Nanobody design against a DUF2958 domain-containing protein

Target, a DUF2958 domain-containing protein from Alphaproteobacteria: MKLLTKAQYDRLIANGLKQGPVRGTPDEIDFEPVVKLFNPAGLGTWLLTELDPECPDIAFGLCDLGYPELGSVSISELESVRGPLGLGIERDLQWTAKKTLMAYAREASTAGRIVS

Starting nanobody: QVQLVESGGGLVQAGGSLRLSCAASGFTVFRYRIAWFRRAPGKEREFVAAIASVSGRTYYTDSVKGRFTISRDHAKNTVSLQMNSLRPEDTAVYYCARIKKGLSPTSESSYDYWGQGTRVTVSA

The target site comprises strand residues Phe60, Leu62 and Glu69 through Ser72, a helix face bearing Met102, Ala105, Arg106 and Ser109, and loops carrying Gly24, Pro26, Glu28, Tyr67 and Pro68. Numbering is sequential along each chain and follows no antibody scheme. Each variant makes replacements in the working design, the best nanobody so far, and is compared with it. All structures and outcomes here are computed predictions, untested by experiment.

The first variant is Phe30→Val + Gly102→Ala. Phe30 in CDR1 lies against the target's Met102, Ala105, Arg106 and Ser109, while Gly102 in CDR3 grazes its Gly71 and Ser72. The pair is predicted to impair binding severely, and no reliable pose emerges. Valine may cover too little of the helix, or alanine may crowd the strand, but the effects cannot be separated.

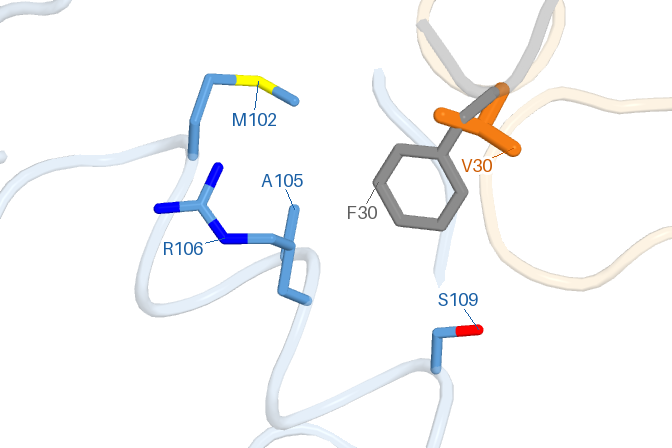
Phe30→Val laid onto the earlier pose, with the old side chain gray, the new one orange, and target Met102, Ala105, Arg106 and Ser109 blue. Throughout, dashed lines are the polar contacts of just the one model drawn; the discussion ignores those that don't recur across predictions.

Arg98→Gln replaces a CDR3 arginine that rests on target Gly24 and hydrogen-bonds to its backbone. The variant comes out behind in the prediction. Glutamine makes no lasting contact, probably because it is too short to reach that loop.

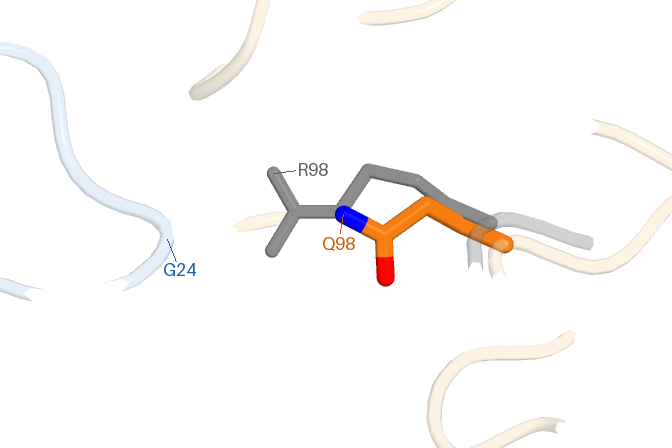
Arg98→Gln with target Gly24.

Val54→Asp changes a CDR2 residue nestled among target Leu62, Pro68, Glu69, Leu70, Ala105 and Ser109. It is far inferior by the score, and the nanobody cannot be placed with confidence. Burying a carboxylate in a largely nonpolar pocket, close to Glu69, is likely to be costly.

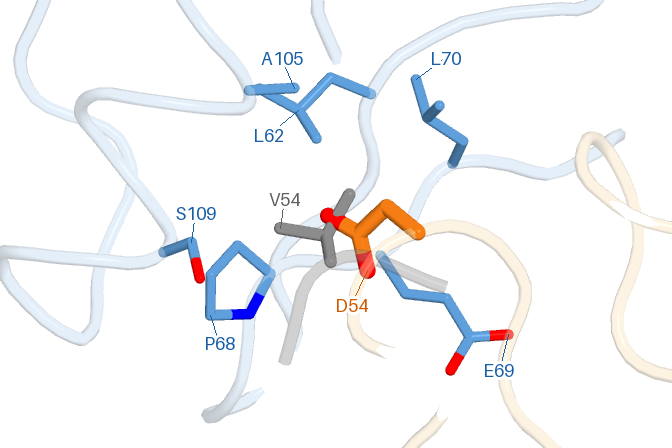
Val54→Asp with target Leu62, Pro68, Glu69, Leu70, Ala105 and Ser109.

Arg31→Lys + Ile99→Leu alters CDR1 and CDR3. Arg31 forms a salt bridge with target Glu28 and leans on Met102, whereas Ile99 has no stable contact. The pair is predicted to improve binding and becomes the working design. Lys31 keeps both interactions and adds target Leu70, Leu99 stays uninvolved, and the binder's Lys101 now meets target Phe60. Lysine may fit this partly nonpolar spot better, though leucine could also contribute by reshaping CDR3.

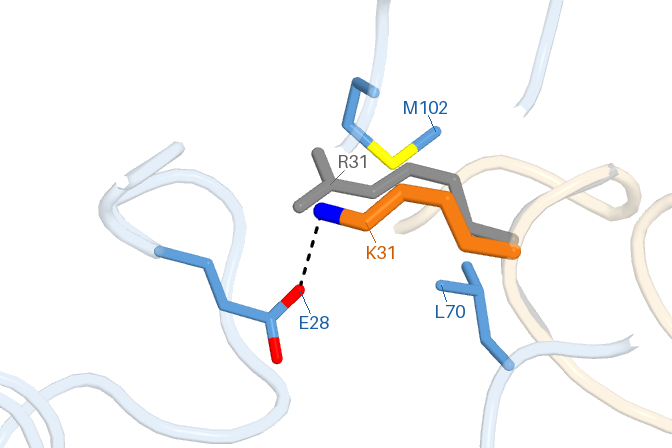
Arg31→Lys with target Glu28, Leu70 and Met102.

Arg57→Gly replaces a CDR2 side chain lying against target Tyr67. It is predicted to diminish binding. The ring contact disappears, and glycine may also loosen the loop.

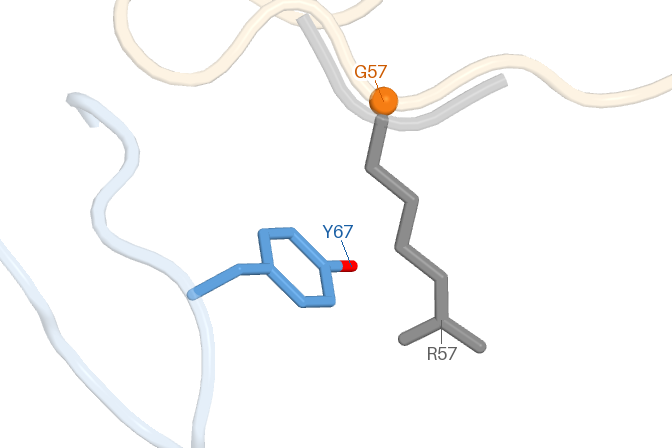
Arg57→Gly with target Tyr67.

Ser53→Lys changes the CDR2 serine that hydrogen-bonds to the backbone of target Leu70. It comes out far behind in the prediction, with no trustworthy pose. A long, charged side chain probably finds no room against the strand.

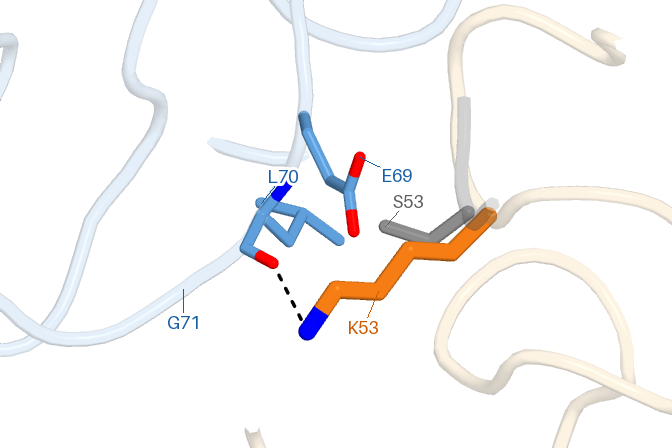
Ser53→Lys with target Glu69, Leu70 and Gly71.

Next is Tyr32→His + Ser55→Phe. Tyr32 in CDR1 hydrogen-bonds to target Glu28. Ser55 in CDR2 sits against target Tyr67 and Pro68, bonding to the Pro68 backbone through both its own backbone and its hydroxyl. The variant is far inferior by the score. His32 has no steady contact, and Phe55 adds target Gly112 but lacks the hydroxyl bond. Either lost hydrogen bond, or the added bulk, could be responsible.

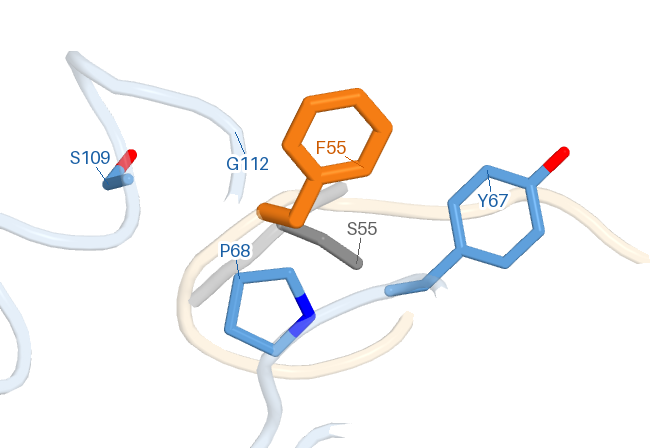
Ser55→Phe with target Tyr67, Pro68, Ser109 and Gly112.

Ser53→Ile returns to the serine bonded to the target's Leu70 backbone. It is predicted to impair binding greatly. That bond is lost, as is the hydroxyl bond from binder Ser55 to target Pro68. The backbones of binder residues 53 and 54 now bond to target Glu69, and Tyr32 gains contacts with target Gly24 and Glu28. This suggests that the branched side chain pushes CDR2 into a poorer position.

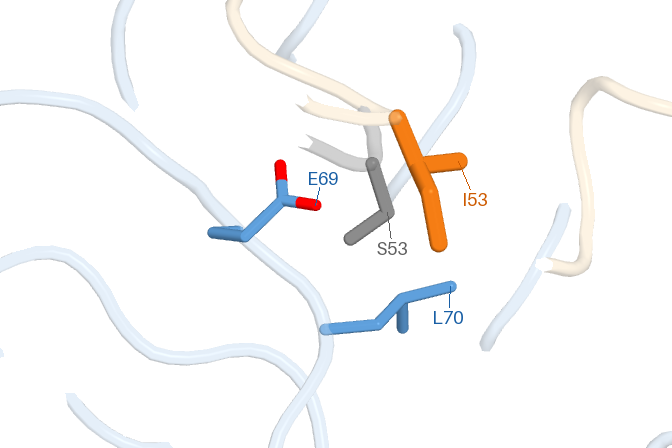
Ser53→Ile with target Glu69 and Leu70.

Arg98→Thr + Gly102→Ser replaces the arginine that holds target Gly24 and the glycine that skims target Gly71 and Ser72. It comes out behind in the prediction. Neither new residue keeps a contact, and binder Lys101 leaves target Phe60, although binder Val2 settles on Gly24. As with glutamine, lost reach at position 98 is a plausible cause, but Ser102 may share the blame.

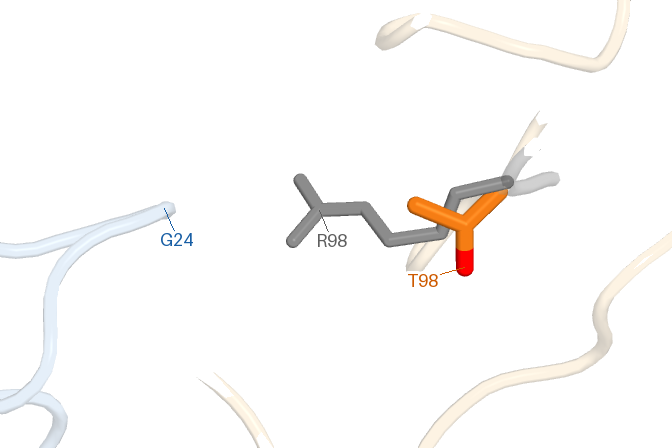
Arg98→Thr with target Gly24.

Lys101→Leu concerns a CDR3 residue that begins with a salt bridge to target Asp52 and a backbone bond to Ser72, but in the working design only rests on Phe60. The replacement is predicted to boost binding and is carried forward. Leucine keeps the Phe60 contact, and a nonpolar side chain probably suits that ring better than a lysine with no charged partner.

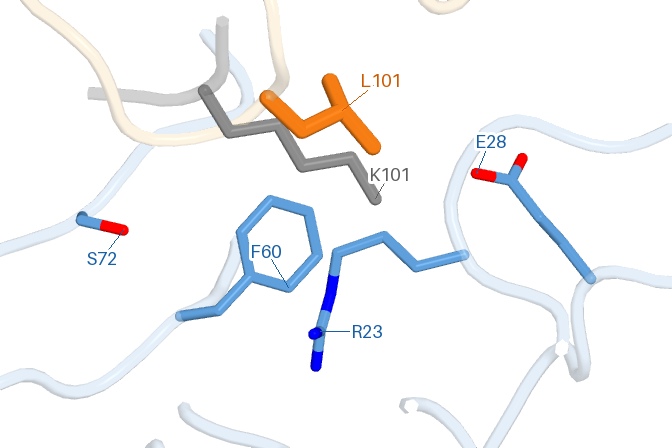
Lys101→Leu with target Arg23, Glu28, Phe60 and Ser72.

Ser109→Glu changes the binder's own Ser109, a CDR3 residue with no regular target contact. The variant is about level by the score and is not kept. Glutamate finds no partner either, which may explain the indifference.

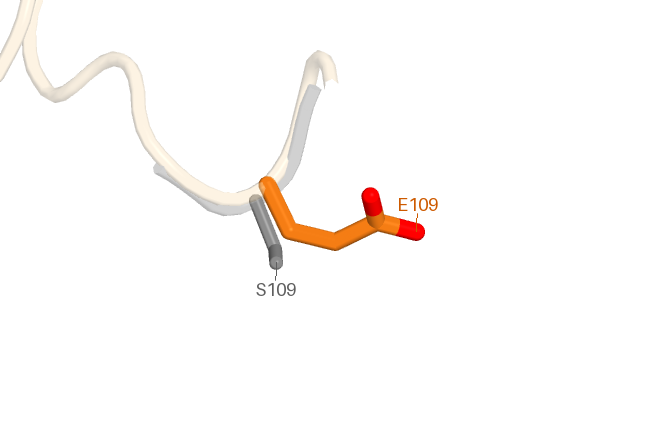
Binder Ser109→Glu, with no target residue near enough to draw.

Ser110→Asn alters the neighboring CDR3 residue, also without a stable contact. It is predicted to boost binding greatly and joins the working design. Asparagine likewise has no steady hold on the target, so the contacts do not explain the gain. An effect on loop shape is possible.

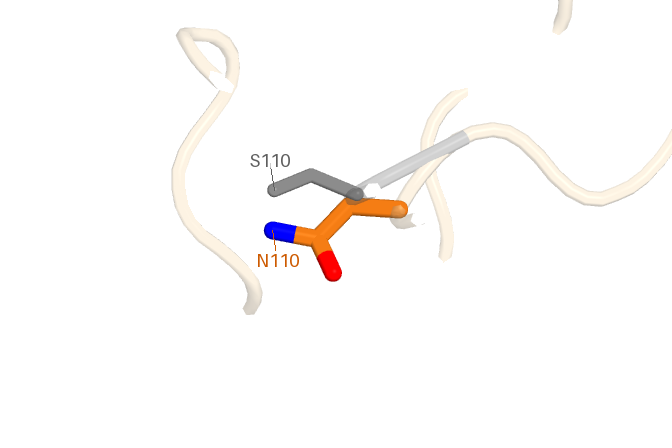
Ser110→Asn, with no target residue in drawing range.

Ala52→Tyr replaces a CDR2 alanine that touches target Glu69. It comes out far behind in the prediction. Tyrosine reaches Tyr67 as well, and binder Ser53 and Val54 form hydrogen bonds to Glu69. However, Ser53 and Lys31 lose target Leu70, and Ser55 no longer packs against target Pro68. The ring appears to displace its neighbors.

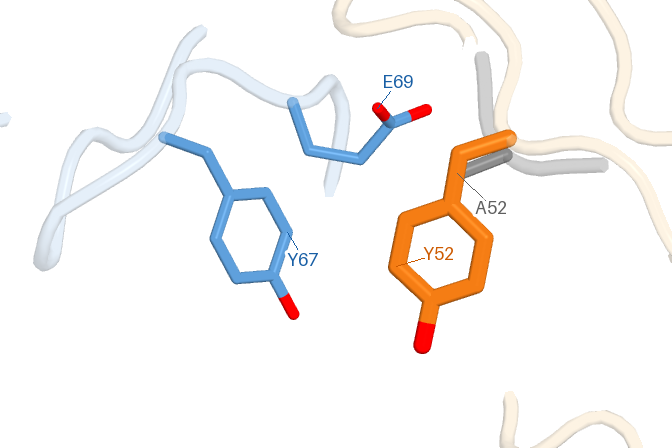
Ala52→Tyr with target Tyr67 and Glu69.

Ser53→Phe + Ser55→Tyr replaces both CDR2 serines, the first bonded to target Leu70, the second lying on Tyr67 and Pro68 with a backbone bond to the proline. The pair is predicted to diminish binding sharply and yields no dependable pose. Two aromatic rings probably overfill this close approach, though their shares are unknown.

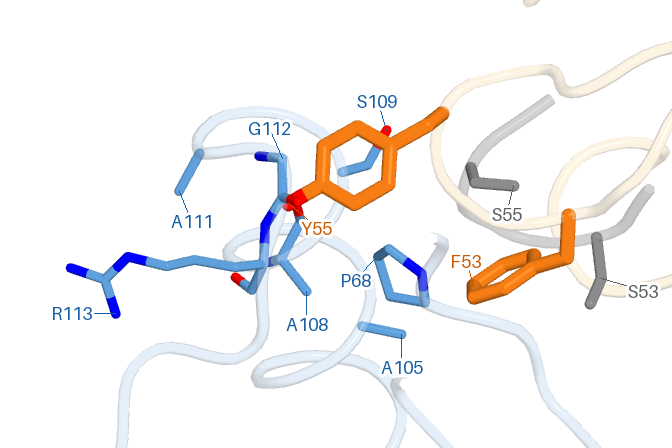
Ser53→Phe + Ser55→Tyr laid onto the earlier pose, with target Pro68, Ala105, Ala108, Ser109, Ala111, Gly112 and Arg113.

Ser53→Thr adds a methyl group to the residue whose hydroxyl bonds to target Leu70. It is far inferior by the score. The bond survives, but binder Ala52 loses target Glu69 and Ser55 loses Tyr67, while Tyr32 and Val54 gain target Gly24 and Ala108, respectively. The hydroxyl alone is apparently insufficient, and serine's small size seems to matter too.

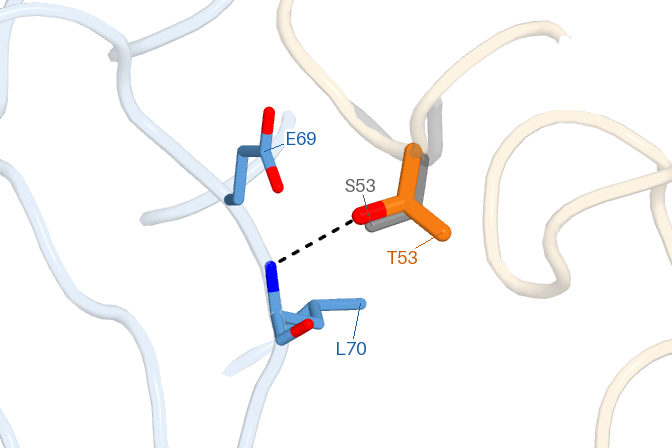
Ser53→Thr with target Glu69 and Leu70.

Gly26→Asn changes a CDR1 residue that brushes target Pro26. Predicted binding is essentially unchanged, and the working design keeps glycine. Asparagine touches Pro26 just as lightly, consistent with a position at the rim.

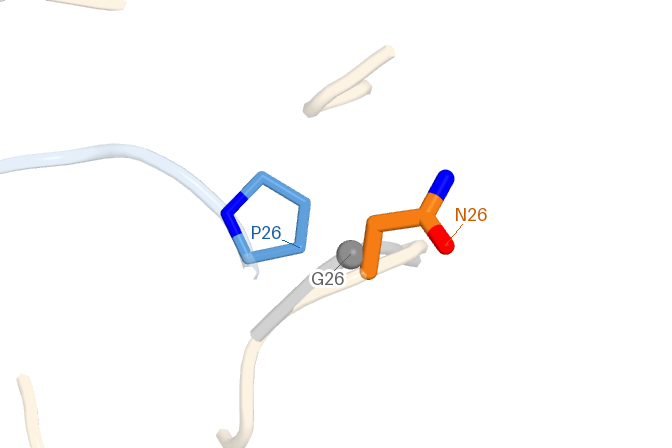
Gly26→Asn with target Pro26.

Ser53→Val puts a nonpolar side chain in place of the serine bonded to target Leu70. It is predicted to impair binding severely. As with isoleucine, that bond gives way to backbone bonds from binder residues 53 and 54 to target Glu69. Binder Tyr32 gains target Gly24, while Ala52 and Ser55 lose their packing against target Glu69 and Pro68. Every replacement tried here is larger than serine, so crowding is the likeliest common cause.

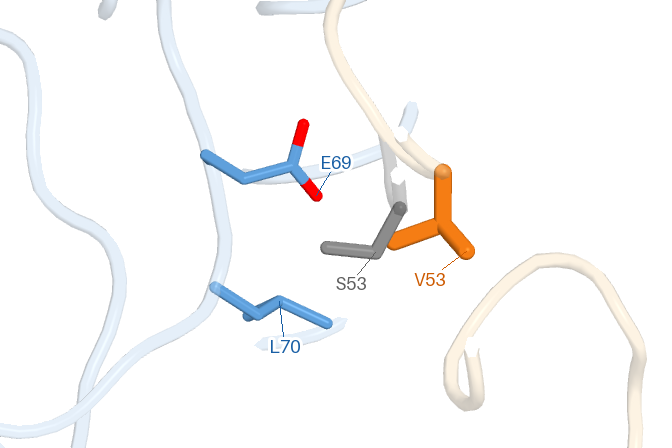
Ser53→Val with target Glu69 and Leu70.

The best design carries Arg31→Lys + Ile99→Leu + Lys101→Leu + Ser110→Asn and comes out far ahead of the start in the prediction, with a confidently modelled interface. Its sequence: QVQLVESGGGLVQAGGSLRLSCAASGFTVFKYRIAWFRRAPGKEREFVAAIASVSGRTYYTDSVKGRFTISRDHAKNTVSLQMNSLRPEDTAVYYCARLKLGLSPTSESNYDYWGQGTRVTVSA

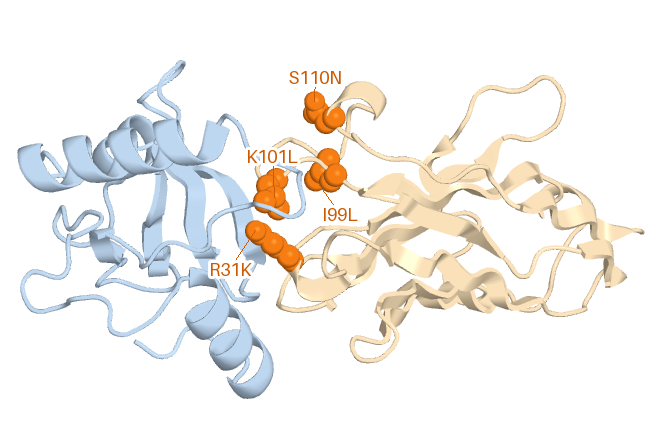
The whole final complex, with the target pale blue, the binder pale orange, and side chains that differ from the start as orange spheres.

For this target, the predictions favor a compact CDR2. Binder Ala52 sits against target Glu69, Ser53 bonds to the Leu70 backbone, nonpolar Val54 fills the pocket between strand and helix, Ser55 pairs with the Pro68 backbone, and Arg57 covers Tyr67. In CDR1 they favor aromatic Phe30 on the helix, with cationic Lys31 and the hydrogen-bonding Tyr32 on target Glu28, although the evidence for these three, as for Ser55, comes from paired replacements. In CDR3 they favor the long Arg98 reaching target Gly24, nonpolar Leu101 on target Phe60, and Asn110 for reasons still unclear. Binder Gly102 is retained and ends with a backbone bond to target Ser72. The predictions argue against extra bulk at binder positions 52 and 53, a negative charge at 54, and shorter side chains at 57 and 98. New contacts that come with a disturbed CDR2 fit do not make up for it in any variant tried.